# Mutating a nanobody against an archaeal receiver domain protein

The target was an archaeal cyclic-phosphate processing Receiver domain-containing protein.

Target sequence: MKIYLDDTRTCPQGWTLVMSAELAIDMLKQGAVDTISLDHDLGKNKKTGYDVVKWIEKEVATKGFIPPVIKVHTKNPVGRDNILAAIKNIKRLQEN

Starting nanobody, numbered sequentially rather than by an antibody scheme: EVQLVESGGGLVQAGGSLRLSCVASGIIISLYTMAWYRQPPGNERDWVATIQEDNTAYADSVKGRFTVSRDNAKNTLYLQMNSLEPEDTATYYCWDDKRKIWGQGTLVTVSS

Backbone model:
């Protein structure tokens, strides 16, 4: 399944809208996610798309988790840079 | 105020079927991502199924046996559970992913 992590109702055709980091992580744990596209901001005082990619990075590093294809659609420039850095780390970890 | 109320749980023999309902009030469930979770006795809550519009996903342990659906006219989420096993014994919860709200839960007991 291709999931679009965003707390709004705007979602591209062919994607499934997931609105919380928590549900995204729970689905990832079960291998239900082939591709994820991340927004950073998911609401005030809520976990972010960065929290999701850091969870993925941790599971790849510690448990050999096979990550989905990870894309980024956030317009938050700091969040985007942080998520992209985590993606690079995940790719490096997969090579080991 | 947003509320989610599950029903349809009970005692069932292994191999049997149940349909759970989650009636929502204060929201229109067709606009949001909804999920079912379950909490086996003495264990953590586990994800079971997700529905968003016509898109569905299932945990591996329930694929082919469970079907999530909804009736938008009744503002109700369903979980059809077939070929039940003792390992499916749990309290089942519905989840509103936008508001991060749980229902009260409905107990399903599957006897051998």
């Amino acid at each position: 399944m291709k999931i679009y992590l965003d707390d709004t109702r705007t979602c591209p055709q062919g994607w499934t809208l997931v609105m919380s980091a928590e549900l995204a992580i729970d689905m990832l744990k079960q291998g239900a996610v082939d591709t994820i596209s991340l927004d950073h901001d998911l609401g005030k005082n809520k976990k972010t798309g960065y929290d999701v990619v850091k969870w993925i990075e941790k599971e790849v590093a510690t448990k050999g988790f096979i990550p989905p294809v990870i894309k980024v659609h956030t317009k938050n420039p700091v969040g985007r840079d942080n998520i992209l850095a985590a993606i690079k780390n995940i790719k490096r970890l997969q090579e080991n | 105020e947003v509320q989610l109320v599950e029903s349809g749980g009970g005692l069932v023999q292994a191999g049997g079927s149940l349909r759970l309902s989650c009636v929502a009030s204060g929201i229109i469930i067709s606009l949001y991502t909804m999920a079912w979770y379950r909490q086996p006795p003495g264990n953590e809550r586990d994800w079971v199924a997700t529905i968003q519009e016509d898109n569905t996903a299932y945990a591996d342990s329930v694929k082919g046996r469970f079907t999530v659906s909804r009736d938008n006219a009744k503002n109700t989420l369903y979980l059809q559970m077939n070929s039940l096993e003792p390992e499916d014994t749990a309290t089942y919860y519905c989840w509103d992913d936008k508001r991060k709200i749980w229902g009260q839960g409905t107990l399903v007991t599957v006897s051998s």

Every structure and binding outcome here was computed, and none was measured.

## Round 1: Ala59Tyr and Asp97Pro

With Ala59Tyr in CDR2 and Asp97Pro in CDR3, the nanobody was predicted to bind far more weakly than the starting design, which remained the reference. No reliable pose emerged. Ala59 had rested against target Gln30, while Asp97 had hydrogen-bonded to the backbone of target Met19 and Ser20 and to the Ser20 side chain. Proline cannot supply those bonds, a plausible cause, although the mutations were not separated here.

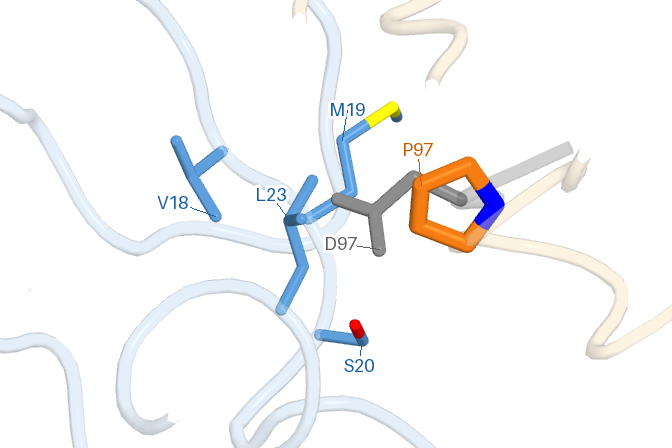
Asp97Pro on the reference pose near target Met19, Ser20 and Leu23, with the old side chain gray, the new one orange and target residues blue. Here and below, any dashes link polar atoms that lie close in one sampled model; the text counts only contacts that most of the models share.

## Round 2: Trp95Arg

Trp95Arg in CDR3 was predicted to destabilize the complex severely. Trp95 had only grazed target Ser20 and Leu23, so its contacts do not explain why the variant could not be placed with confidence. The tryptophan may support the binder's own loop, or a charge may be unwelcome beside that leucine.

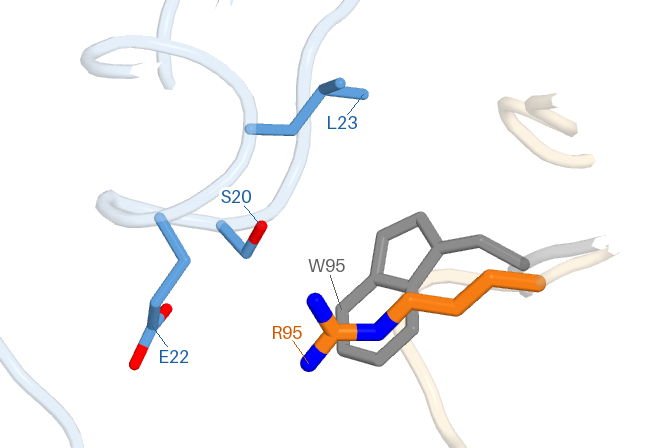
Trp95Arg on the reference pose near target Ser20, Glu22 and Leu23.

## Round 3: Ala57Val and Lys100Leu

After Ala57Val in CDR2 and Lys100Leu in CDR3, predicted affinity was higher, and this design became the reference. Val57 kept alanine's contact with target Met1 and also reached Met27. Lys100 had formed a salt bridge with target Glu22 but sat near the like charge of target Lys46. Leucine gave up the bridge and a contact with target Ser20, yet packed against Lys46 without repulsion. Either mutation could have supplied the gain.

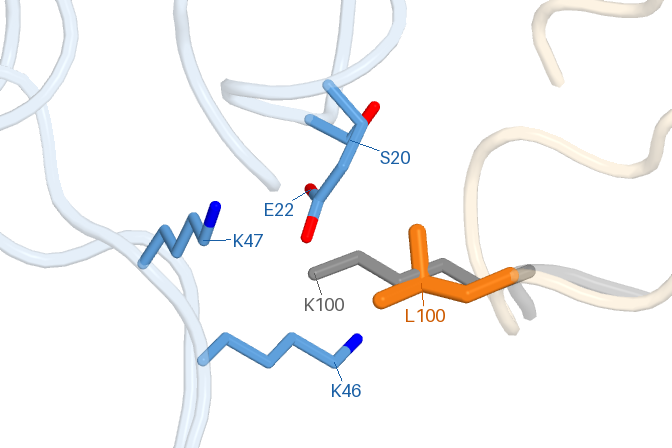
Lys100Leu beside target Ser20, Glu22 and Lys46.

## Round 4: Thr50Met

Thr50Met in CDR2 made the modelled interaction much weaker. Threonine had touched target Met27, and methionine added Thr16 and Leu23. However, binder Tyr32 and Thr33 lost their packing against target Met19, and binder Ala35 lost target Leu23. The longer side chain probably made room for itself at its neighbors' expense.

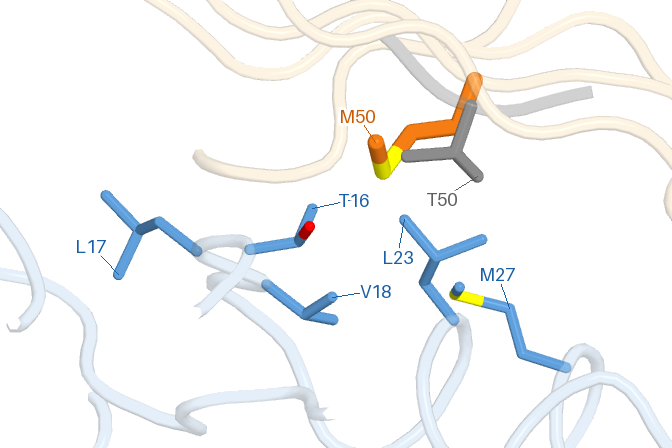
Thr50Met among target Thr16, Leu23 and Met27.

## Round 5: Gln52His

The Gln52His variant, mutated in CDR2, was expected to be a stronger binder and became the reference. Histidine still lay against target Leu17 but lacked glutamine's hydrogen bond to its backbone. Nearby, binder Val57 gained contact with target Thr16. A better local fit may have outweighed the lost bond, though the contacts do not settle this.

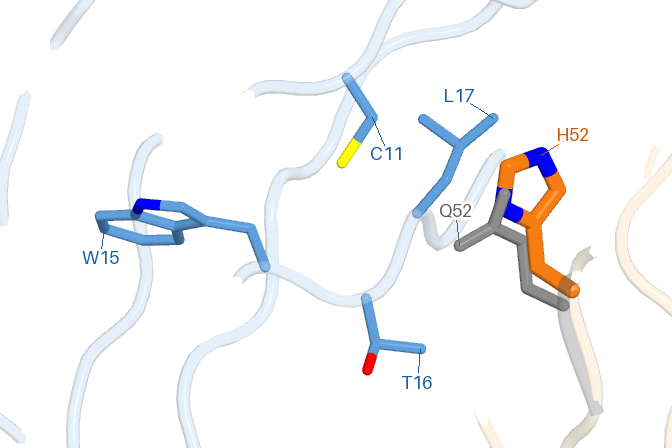
Gln52His beside target Trp15, Thr16 and Leu17.

## Round 6: His52Gln and Val57Ala

His52Gln and Val57Ala restored two starting residues, and predicted affinity was far lower. The variant had no dependable pose. His52 had contacted target Leu17, and Val57 had covered target Met1, Thr16 and Met27. Only Ala57 distinguished this variant from the round 3 design, suggesting that valine's extra nonpolar surface mattered, at least alongside binder Leu100.

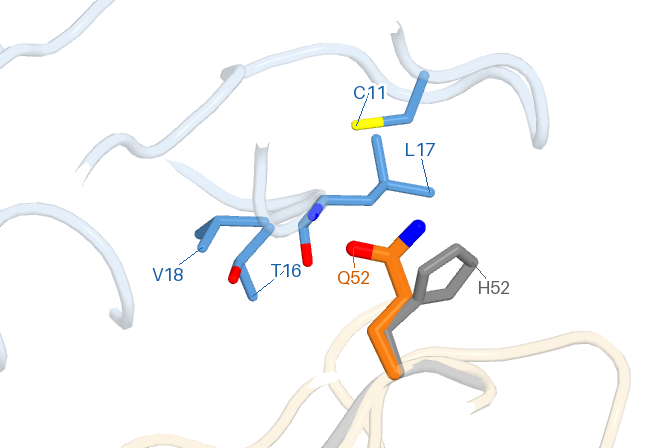
His52Gln on the reference pose near target Thr16, Leu17 and Val18.

## Round 7: Asp97Gly and Leu100Met

Together, Asp97Gly and Leu100Met were predicted to destabilize the complex greatly, leaving its geometry uncertain. Glycine has no side chain to replace aspartate's bonds to target Met19 and Ser20, and it may loosen the loop. Exchanging leucine for methionine beside target Lys46 seemed milder, but its share was not isolated.

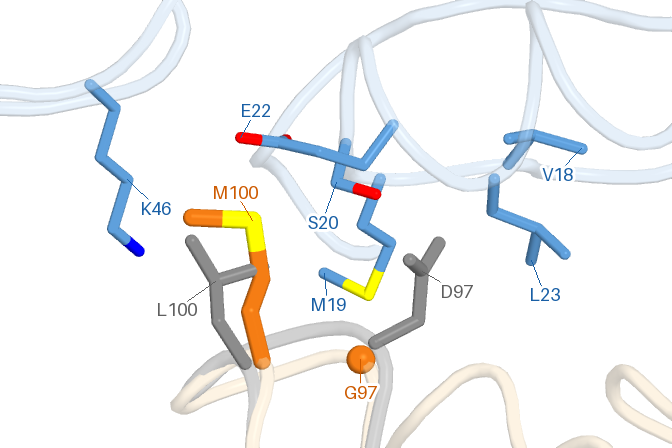
Asp97Gly and Leu100Met on the reference pose near target Met19, Ser20 and Lys46.

## Round 8: Ser30Asp and Thr50Val

Carrying Ser30Asp in CDR1 and Thr50Val, the nanobody was predicted to bind more tightly, and both mutations passed into the reference. Neither residue at position 30 held a steady contact. Val50 kept target Met27 and added Leu23, while in the binder's framework Asp46 gained a hydrogen bond to target Gln30 and Trp47 reached target Met1. A few packing contacts were lost elsewhere. Valine swaps threonine's hydroxyl for a methyl, which plausibly suited this hydrophobic patch without methionine's bulk, although Asp30 may also have contributed.

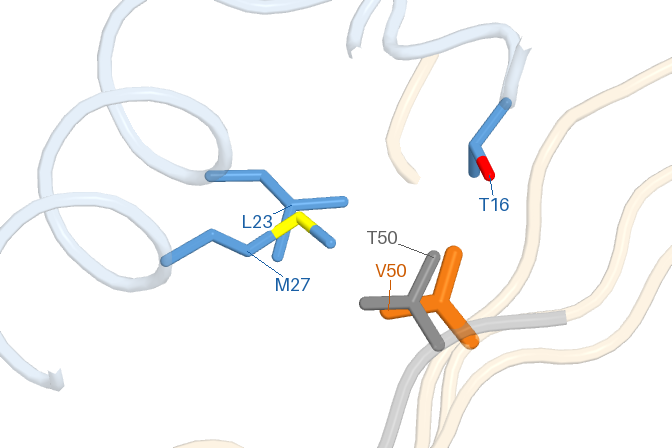
Thr50Val among target Thr16, Leu23 and Met27.

## Round 9: Val50Phe and Asp97Leu

Val50Phe with Asp97Leu gave what was expected to be a much weaker binder, with no trustworthy pose. Phenylalanine may have crowded target Leu23 and Met27, where valine had fitted. Leucine roughly matches aspartate in shape, but its side chain cannot hydrogen-bond to target Met19 or Ser20. Either problem might have sufficed.

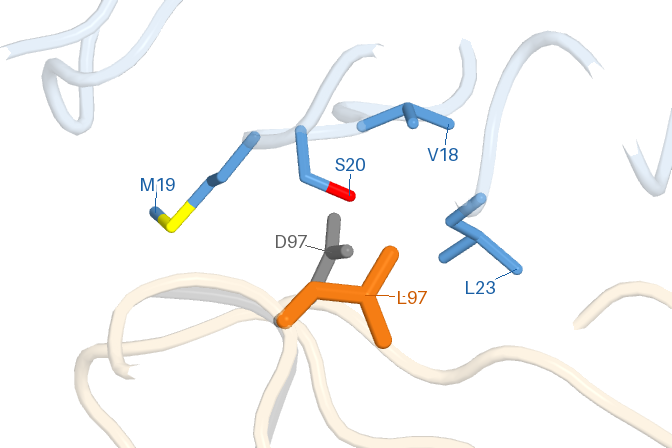
Asp97Leu on the reference pose near target Met19, Ser20 and Leu23.

## Round 10: Thr33Ile and Lys98Gly

When Thr33Ile in CDR1 joined Lys98Gly in CDR3, the modelled interaction got far weaker. Isoleucine packed along target Leu17, Val18 and Met19 but lost threonine's hydrogen bond to the Leu17 backbone. Glycine kept a backbone bond to target Lys46, while losing lysine's salt bridge and hydrogen bond to target Asp7 and its packing against Met19. New contacts from binder Asp30 and Tyr32 to target Arg9 apparently could not compensate.

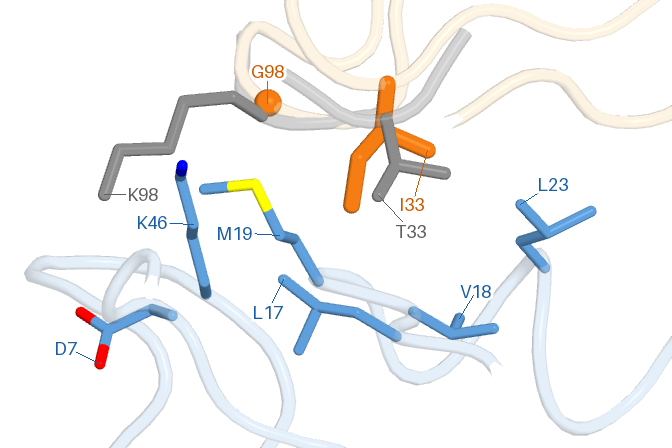
Thr33Ile and Lys98Gly with target Asp7, Leu17, Met19 and Lys46.

## Round 11: Tyr32Met and Ala59Lys

Tyr32Met and Ala59Lys left predicted affinity about the same, and neither was kept. Met32 only brushed target Met19, where tyrosine had packed, whereas Lys59 made fuller contact with target Gln30 than alanine had. The effects may have cancelled, or both may have been small.

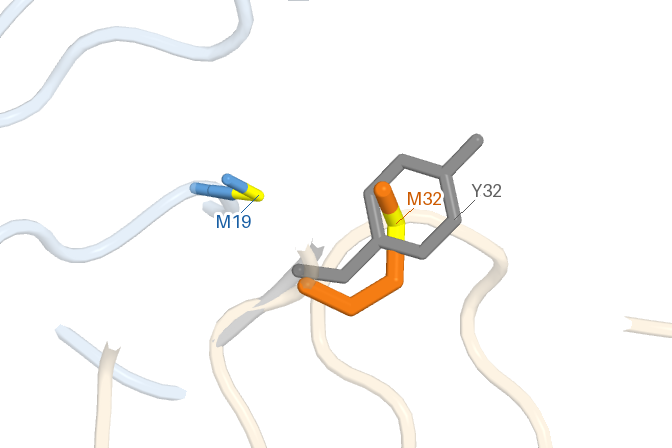
Tyr32Met beside target Met19.

## Round 12: His52Val and Leu100Lys

The variant with His52Val and Leu100Lys was predicted to bind more weakly. Val52 still touched target Leu17. Lys100 recovered its salt bridge to target Glu22, but again approached the positive charge of target Lys46. Binder Asp46 and Trp47 also lost hydrogen bonds to target Gln30 and Asp26, respectively. Repulsion may have offset the bridge, though removing histidine could equally have mattered.

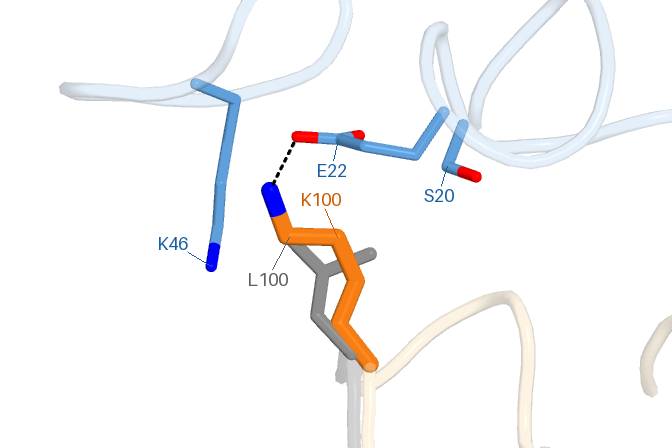
Leu100Lys beside target Ser20, Glu22 and Lys46.

## Round 13: Glu53Arg and Asp97Asn

Following Glu53Arg in CDR2 and Asp97Asn, predicted affinity was much lower. Glu53 had scarcely reached target Arg9, and arginine found no lasting partner. Asn97 retained the hydrogen bonds to target Met19 and Ser20, although binder Asp46 lost target Gln30. These contacts explain so large a drop poorly. Charge is a possible cause: aspartate may accept those bonds more strongly, and binder Arg53 may be repelled by target Arg9.

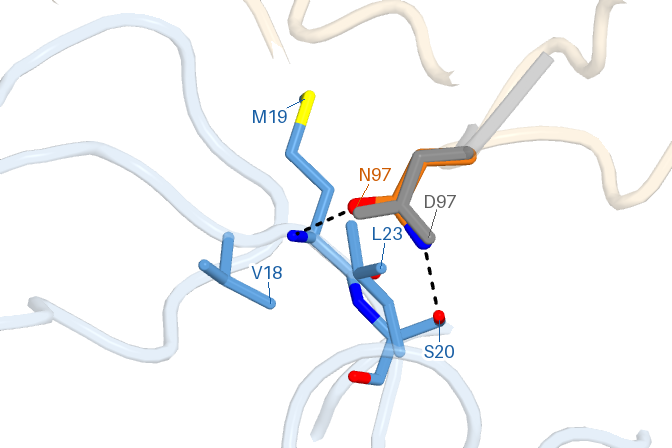
Asp97Asn beside target Met19, Ser20 and Leu23.

## Round 14: Tyr32Phe

With Tyr32Phe, the modelled interaction was essentially unchanged, so the reference kept tyrosine. Phenylalanine lay against target Met19 just as tyrosine had, suggesting that the hydroxyl contributed little.

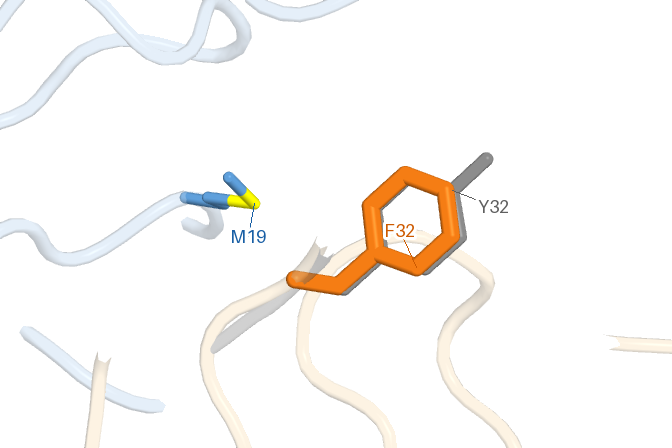
Tyr32Phe beside target Met19.

## Round 15: Ala59Tyr

Ala59Tyr alone was predicted neither to stabilize nor to destabilize the complex appreciably, and it was not carried forward. Tyrosine packed against target Gln30, but binder Trp47 lost its backbone hydrogen bond to that residue. This tolerance pointed to Asp97Pro as the likelier cause in round 1, although the reference had changed since then.

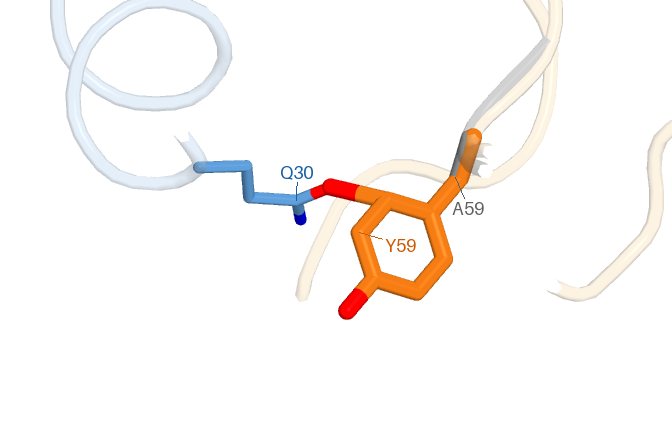
Ala59Tyr beside target Gln30.

## Round 16: Trp95Asn and Lys98Arg

Combining Trp95Asn and Lys98Arg produced a design predicted to bind far more weakly. Asn95 lost tryptophan's faint contacts with target Ser20 and Leu23. Arg98 still engaged target Met19 and Lys46 but, despite its positive charge, formed neither the salt bridge nor the hydrogen bond to target Asp7. Since replacing Trp95 alone had been costly in round 2, either mutation could have been responsible.

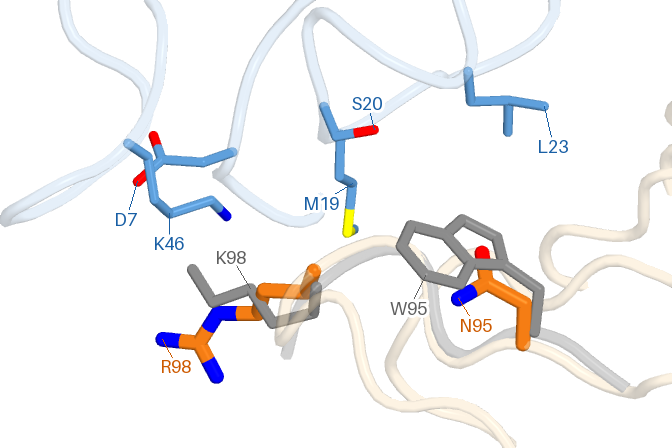
Lys98Arg and Trp95Asn with target Asp7, Met19, Leu23 and Lys46.

## Round 17: Leu31Pro and Thr33Lys

Leu31Pro and Thr33Lys, both in CDR1, made the modelled interaction much weaker, and no convincing pose was found. Leu31 had leaned on target Arg9, and Thr33 had bonded to the backbone of target Leu17. Proline may have distorted the loop, while a long, charged lysine probably fitted poorly in threonine's place.

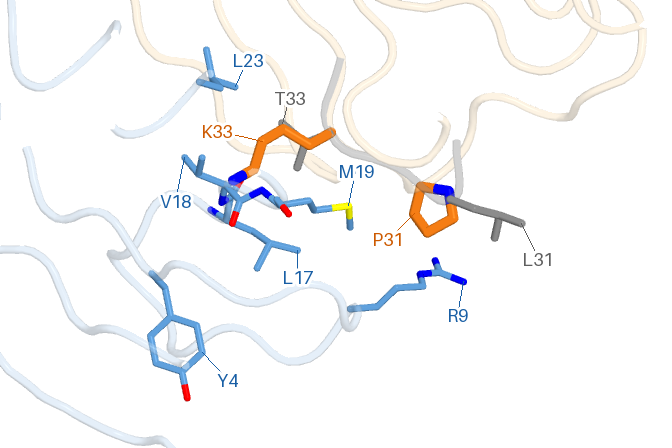
Thr33Lys and Leu31Pro on the reference pose near target Arg9, Leu17 and Met19.

## What this target wants from a binder

The best design came from round 8 and carried Ser30Asp, Thr50Val, Gln52His, Ala57Val and Lys100Leu. It was expected to be a far stronger binder than the starting nanobody, and its interface was predicted with confidence.

Final sequence: EVQLVESGGGLVQAGGSLRLSCVASGIIIDLYTMAWYRQPPGNERDWVAVIHEDNTVYADSVKGRFTVSRDNAKNTLYLQMNSLEPEDTATYYCWDDKRLIWGQGTLVTVSS

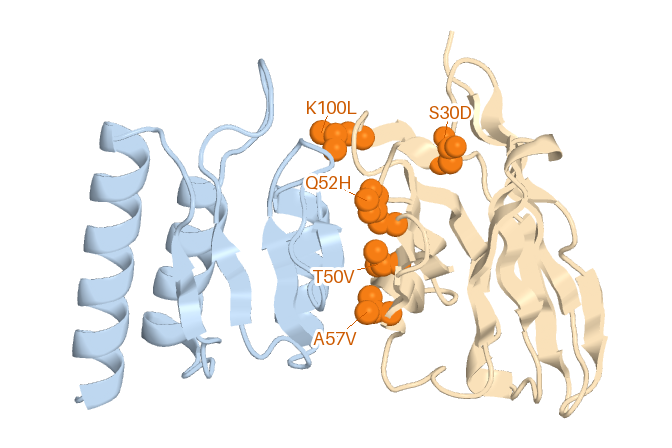
The final complex, with the target pale blue, the binder pale orange and side chains that differ from the start as orange spheres.

The predictions favored precise polar contacts from three binder residues: Asp97 to target Met19 and Ser20, Thr33 to the backbone of target Leu17, and Lys98 to target Asp7. Every variant that altered one had much lower predicted affinity, although each also carried a second mutation. The binder's framework residues Tyr37, Asp46 and Trp47, never mutated, engaged the target helix bearing Leu23, Asp26 and Gln30.

Around these, the models preferred modest hydrophobic side chains on the binder: Val50 against target Leu23 and Met27, Val57 against target Met1 and Thr16, and Leu100 beside target Lys46. Histidine was favored over glutamine at binder position 52, while positions 32 and 59 tolerated some variation. The predictions argued against bulk at binder position 50, against replacing Trp95 despite its sparse contacts, and against trading the three polar anchors for extra packing.